# Fitting a helical minibinder to RpaA

How do you hold on to a protein surface where greasy side chains lie right beside acidic ones? A binder has to cover the hydrocarbon without stranding charges or backbone groups that would rather be in water. That is the problem posed by our target, the response regulatory domain of RpaA, a DNA-binding transcriptional regulator from Synechocystis.

Here is the target: RILIIDDDPAISDLVSINLEMAGYDVQQAVDGIKGQALAVQLQPDLIMLDLMLPKVDGFTVCQRLRRDERTADIPVLMLTALGQIQDKIQGFDSGADDYLTKPFDVEEMLARVRALL

And here is our 94-residue starting binder: SKELREEADRMFEILDEMLEKYRDRYYEAKRRGDDEKAERAKEKYNLAKLIKKTLDELMEMLEDADRRGDEEEIRKYLRPYARLARVLEETASD

The predicted pose of the binder on its target:
């Protein structure tokens, strides 16, 4: 079971479609607040988390997941632009297990998902 | 399955037109120095590219299952196919 936290419905749906085609069970959340609530409720095996979320950014969501013992151990794959990894994430411990840069290749996405499960 | 392939062929045509449109829009915006418009065009181009790759993979899986007569596998991929068609319809309407 994979939880996708991304506010872009087209990207979220395309990621979901490709994961389902690969045999994964997928749930989607449109913002970080709903995403964190669903992470607690569903106990997913992996969270794919978009960095650029409205209101609460993906770094904050990841930190909240890591601070909450109910979700602290769930692997997080961050969806991010390359520049944000170089400039912002490198200077902070985000708690993410891996990063996937946008625009992403479907096969690279699937490989990173497999590595974290 | 013939009807599904004909629908997919129409979707591929739409996607090829979208890719050309957004590529042309990107370069036009870059010439005018409109970086916001160029970035939006680039995002739409990348989205269309992802839809096209997803449809290509999905049609290969569906046609392979159809050749084998695997009705369960065909049903498994019809839902993702319908979702992808909806994503394209919504993306193209912009």
């Amino acid at each position: 079971r994979i939880l996708i936290i991304d506010d872009d419905p087209a990207i979220s749906d395309l990621v979901s479609i490709n994961l389902e085609m690969a045999g994964y069970d997928v749930q989607q959340a449109v913002d970080g607040i709903k995403g964190q609530a669903l992470a607690v409720q569903l106990q997913p095996d992996l969270i794919m988390l978009d960095l650029m979320l409205p209101k609460v950014d993906g770094f904050t969501v990841c930190q909240r997941l890591r601070r909450d013992e109910r979700t602290a151990d769930i692997p997080v794959l961050m969806l991010t632009a390359l520049g944000q990894i170089q400039d912002k994430i490198q200077g902070f411990d985000s708690g993410a297990d891996d990063y996937l840069t946008k625009p992403f290749d479907v096969e690279e996405m699937l490989a990173r998902v497999r590595a974290l499960l | 399955s013939k009807e599904l392939r004909e629908e997919a062929d129409r979707m591929f045509e739409i996607l090829d037109e979208m890719l050309e449109k957004y590529r042309d829009r990107y370069y036009e915006a870059k010439r005018r120095g409109d970086d916001e418009k160029a970035e939006r065009a680039k995002e739409k181009y990348n989205l269309a590219k992802l839809i096209k790759k997803t449809l290509d993979e999905l049609m290969e899986m569906l046609e392979d299952a159809d050749r084998r007569g695997d009705e369960e596998e065909i049903r498994k991929y019809l839902r993702p196919y319908a979702r992808l068609a909806r994503v394209l319809e919504e993306t193209a309407s912009d």

Every structure and outcome we discuss is computed, inferred from a model of the complex rather than measured.

At the start, the binder's second and third helices lie against the target helix running from A10 to M21, and the second also reaches the target's loop at P103 and F104. Each trial makes one or two swaps in the best design so far, which we call the template.

## L50->N

In the L50->N variant, predicted recognition of the target improves over the starting design. The binder's L50, on the second helix, rests against target L14 and F104. Asparagine keeps L14, reaches V106, and hydrogen bonds to the backbone of F104 and V106, while binder N46 also bonds to the F104 backbone. Satisfying that backbone plausibly outweighs some packing lost nearby. This becomes the template.

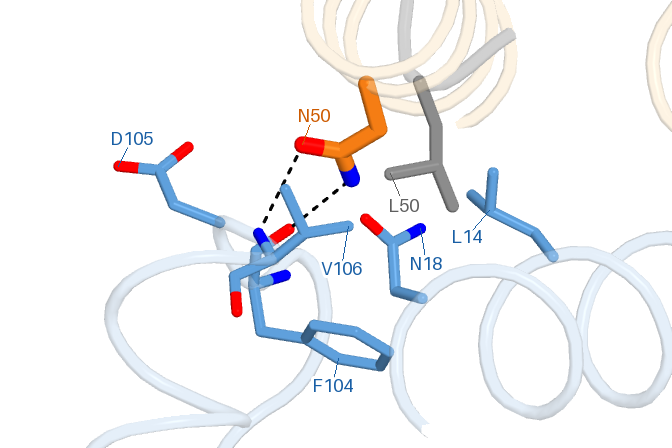
L50->N near target L14, F104 and V106, with the old side chain gray, the new one orange and target residues blue. These views use one predicted model apiece and draw its polar contacts as dashes; the text follows the consensus of the predictions, so the two can differ.

## K49->R + R83->Y

Once K49->R + R83->Y is in the sequence, predicted affinity is far lower, and the model finds no convincing placement for the binder. K49 only grazes target D105, but R83, on the third helix, forms salt bridges with target D13 and E20. Tyrosine cannot replace that charge, making it the likelier culprit, though neither swap is tested alone. We keep the template.

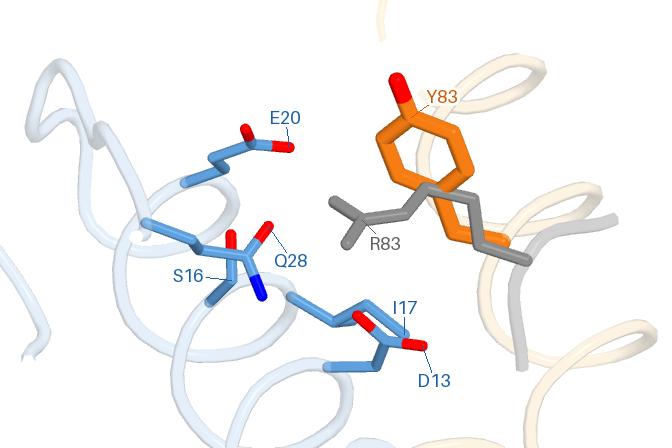
R83->Y near target D13, S16, I17 and E20.

## N46->W + K53->H

Modelled engagement of the target by the N46->W + K53->H variant wanes. Tryptophan still leans on target P103 but gives up the bond to the F104 backbone. Histidine loses the salt bridges that K53 makes with target D105 and E107. Either loss could contribute, and both swaps are dropped.

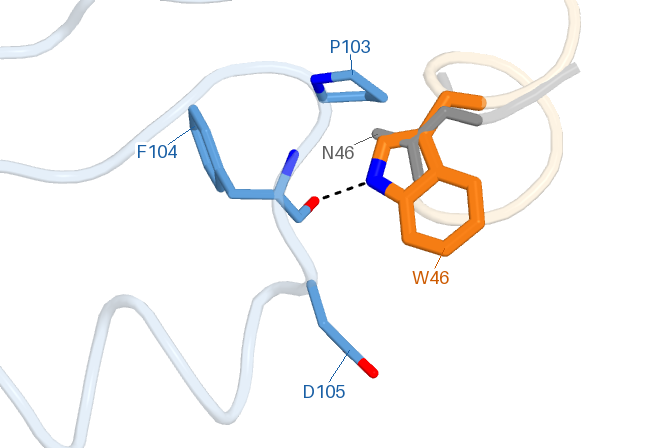
N46->W beside target P103, F104 and D105.

## I51->V + L84->H

Following I51->V + L84->H, the predicted complex is much less stable, with no reliable binding arrangement. The binder's I51 only brushes target L14, whereas L84 sits on I17. A polar histidine in that greasy spot may be the trouble, but we cannot separate the swaps. The template stands.

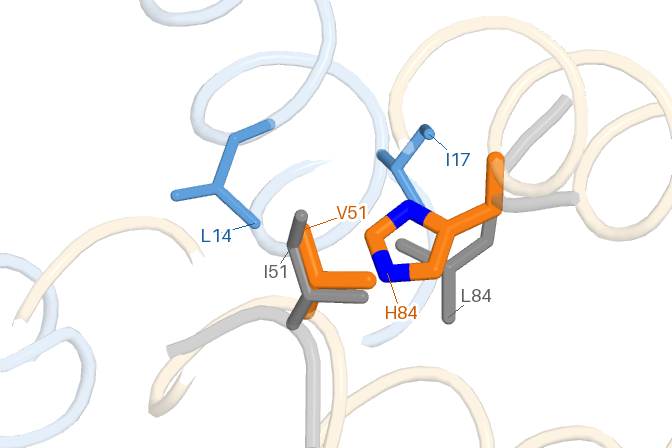
I51->V + L84->H near target L14 and I17.

## N46->Y + L84->M

Modelling places N46->Y + L84->M level with the template. Tyrosine trades the backbone bond for packing along target P103, F104 and D105, so that bond appears replaceable. Methionine keeps I17 and adds L14, consistent with binder position 84 suiting a nonpolar chain. Neither is carried forward.

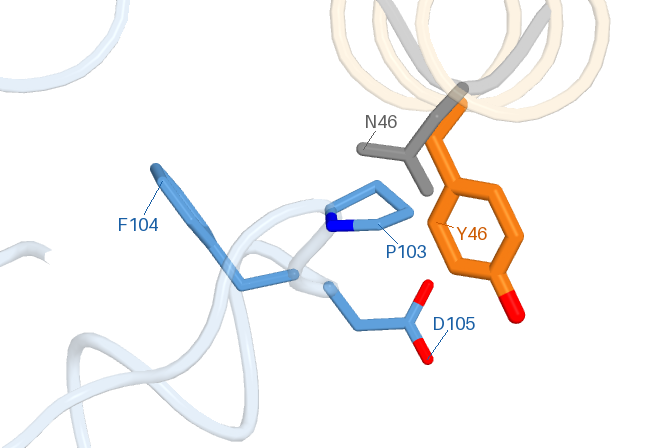
N46->Y beside target P103, F104 and D105.

## N50->F + E57->R

Now N50->F + E57->R: probably tighter than the template, the model predicts. Phenylalanine gives up asparagine's backbone bonds but spreads across target I11, L14, V15, F104 and V106. Arginine keeps the contact with M21, adds V106 and hydrogen bonds to N18. Broader hydrophobic cover and a positive charge near an acidic surface both make sense, so the credit stays with the pair. This is our new template.

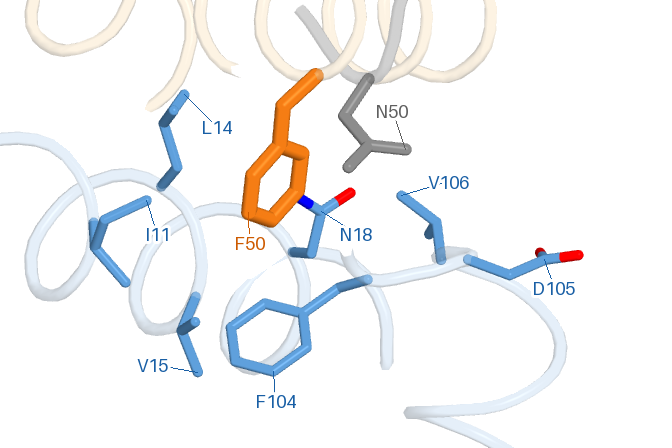
N50->F among target I11, L14, V15, F104 and V106.

## K53->E + L58->V

In the K53->E + L58->V variant, predicted recognition is poorer than in the template. Glutamate loses the lysine's salt bridge to target E107 and hardly reaches V106. The shorter valine still meets target M21, but the binder's M61 no longer does. We leave both behind.

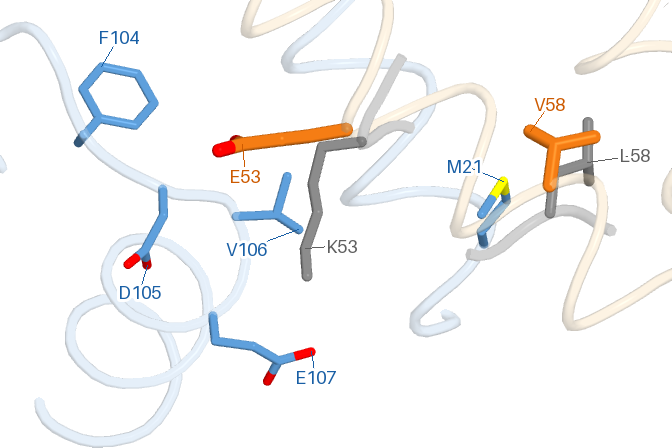
K53->E + L58->V near target M21, V106 and E107.

## K53->E

With K53->E alone, expected affinity is essentially unchanged. The salt bridge goes and glutamate sits near the like charge of target D105, yet it packs against V106 and bonds to its backbone, perhaps in compensation. So the previous loss points to L58->V, or to the combination. The template keeps K53.

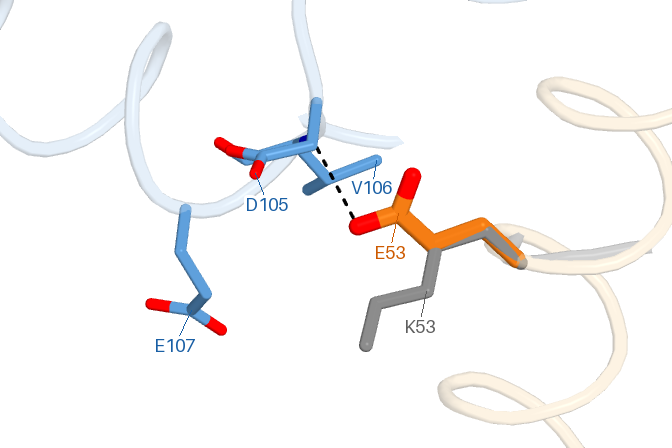
K53->E beside target D105, V106 and E107.

## L47->D

Predicted engagement by the L47->D variant weakens. Leucine, on the second helix, covers target A10; aspartate loses that contact and merely skims I11. A carboxylate is costly to pull out of water, and this nonpolar patch presumably offers nothing in return. L47 stays.

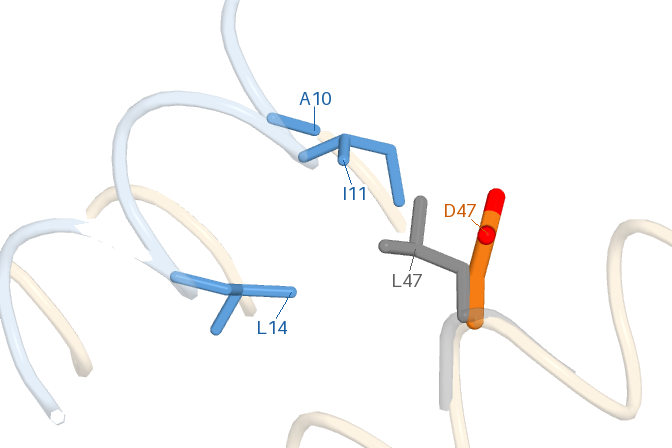
L47->D near target A10, I11 and L14.

## K76->F

Following K76->F, the modelled complex is about equally stable. This third-helix lysine has no lasting contact with the target, and phenylalanine only just reaches E20. Little is lost or gained, and the template is unchanged.

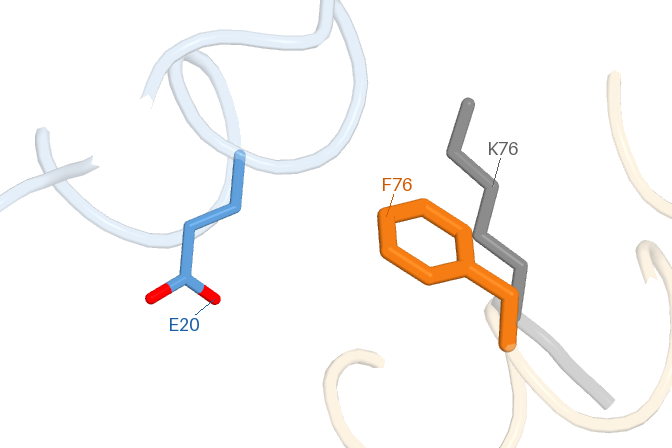
K76->F near target E20.

## L47->V

The prediction puts L47->V on a par with the template. Valine makes only glancing contact with target A10, I11 and L14. Compare that with aspartate: the earlier cost seems to come from charge more than from lost packing. We retain leucine.

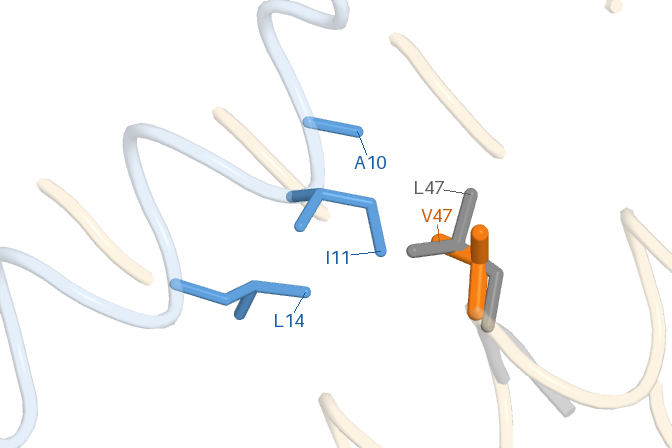
L47->V near target A10, I11 and L14.

## Y77->M + V87->I

Next, Y77->M + V87->I: probably indistinguishable from the template in the model. On the third helix, methionine loosens the tyrosine's contact with target M21, and isoleucine keeps L14 while losing A10 and D13. The contacts do not explain why this costs so little. Neither swap is adopted.

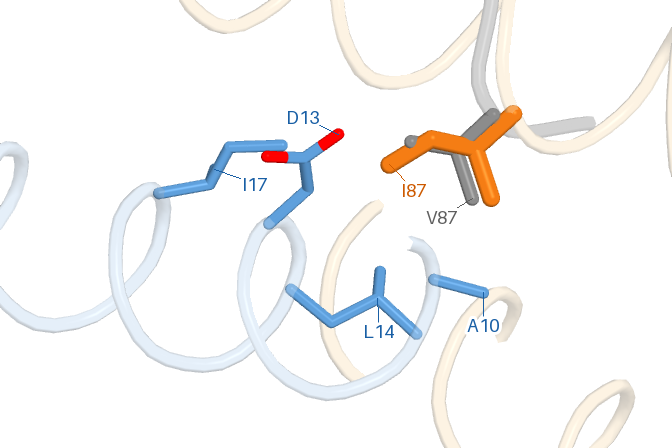
V87->I near target A10, D13, L14 and I17.

## P80->L + E90->N

In the P80->L + E90->N variant, computed recognition improves over the template. Proline scarcely meets target I17 and M21; leucine settles against both and against E20, while binder K76 gains a bond to the E20 backbone. Position 90 makes no steady contact before or after. Leucine, also a better helix former, is the likelier contributor, though it is not isolated. Both swaps enter the template.

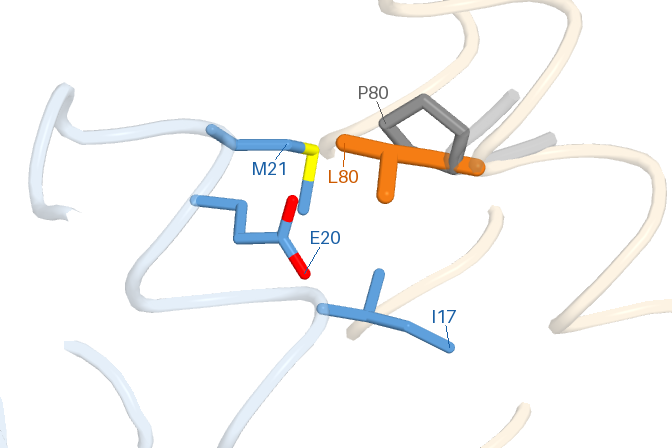
P80->L against target I17, E20 and M21.

## F50->Y + R57->L

Once F50->Y + R57->L is in place, predicted affinity falls. Tyrosine loses target V15, perhaps because its hydroxyl fits poorly among hydrocarbons. Leucine keeps M21 but loses V106 and the hydrogen bond to N18. Either could be responsible, and the template stands.

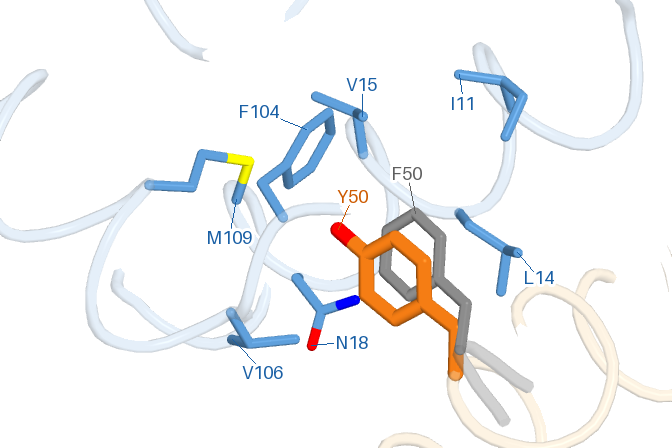
F50->Y among target L14, V15, F104 and V106.

## T54->G

Engagement by the T54->G variant is predicted to wane. Threonine does two jobs from the second helix, packing against target L14, I17 and N18 and hydrogen bonding to N18. Glycine has no side chain for either job and may also loosen the helix. T54 stays.

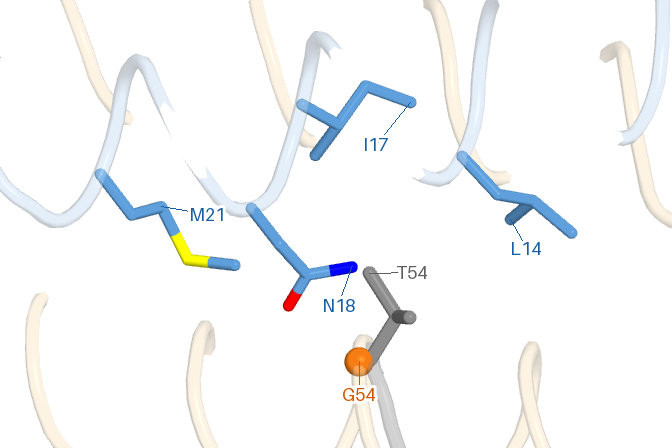
T54->G facing target L14, I17, N18 and M21.

## L80->F

Following L80->F, the computed complex is less stable. The ring touches the same target residues, I17, E20 and M21, but its neighbours suffer: binder T54 leaves I17, Y77 leaves M21, and K76 loses its bond to E20. That suggests crowding, and we keep leucine.

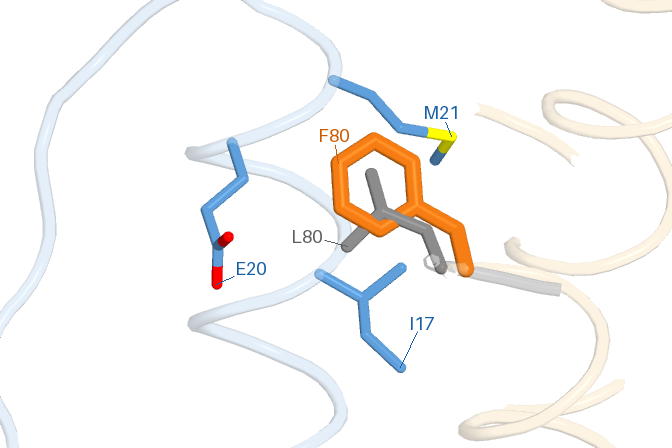
L80->F against target I17, E20 and M21.

## N46->H + K76->F

Modelling sets N46->H + K76->F alongside the template. Histidine rests on target P103, just as asparagine does. Phenylalanine exchanges the bond to the E20 backbone for packing, and binder R79 loses its salt bridge to E20. These rim contacts look negotiable, but the template is unchanged.

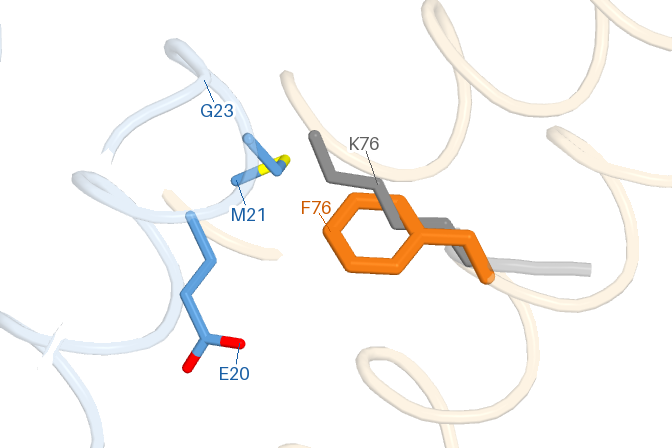
K76->F near target E20, M21 and G23.

## L58->F + K76->Y

Now L58->F + K76->Y: probably looser than the template, by prediction. Phenylalanine stays on target M21 and tyrosine hydrogen bonds to E20, but binder L80 loses I17 and M21. R79 again loses its salt bridge, which was just tolerated, so displacement of L80 by the added bulk seems the better explanation. We cannot assign it to one swap, and neither is kept.

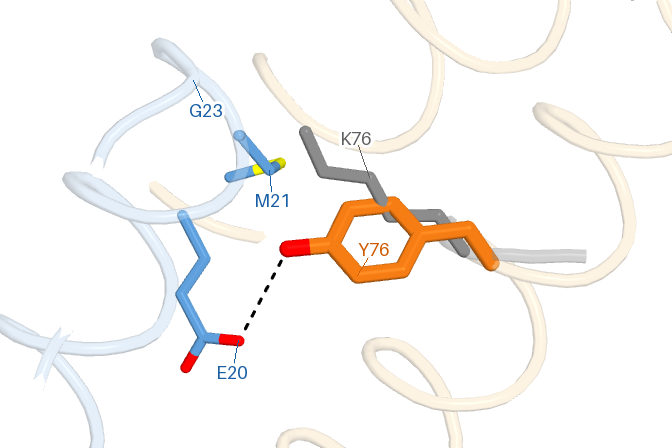
K76->Y near target E20, M21 and G23.

## What this target wants

The best design overall carries L50->F + E57->R + P80->L + E90->N, and is predicted to bind far better than the start, with a confidently modelled interface.

Its sequence is: SKELREEADRMFEILDEMLEKYRDRYYEAKRRGDDEKAERAKEKYNLAKFIKKTLDRLMEMLEDADRRGDEEEIRKYLRLYARLARVLENTASD

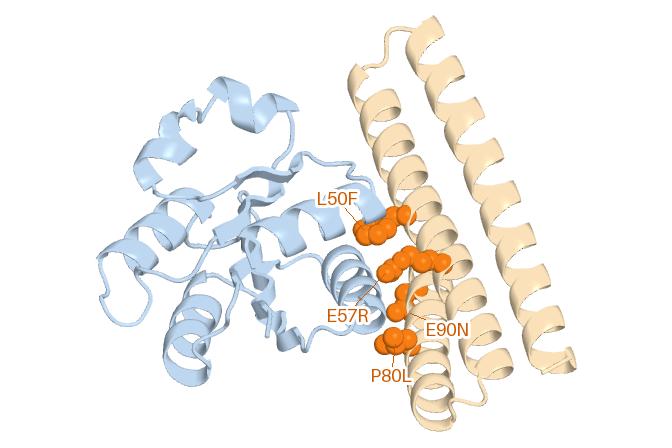
The final complex, with the target pale blue, the binder pale orange and side chains that differ from the start as orange spheres.

The predictions favor hydrophobic cover over target L14, I17, M21, F104 and V106. On the binder, that means phenylalanine at 50, leucine at 58 and 80, and nonpolar side chains at 47 and 84. They also favor well-placed polar partners: T54 and R57 for target N18, and R83 for target D13 and E20. Binder positions 46, 53 and 76 accept some variety.

They argue against aspartate at 47, glycine at 54 and an aromatic ring at 80. On the weaker evidence of paired swaps, they also discourage removing the charge at 83, placing histidine at 84, resizing 58, or replacing F50 and R57 with tyrosine and leucine.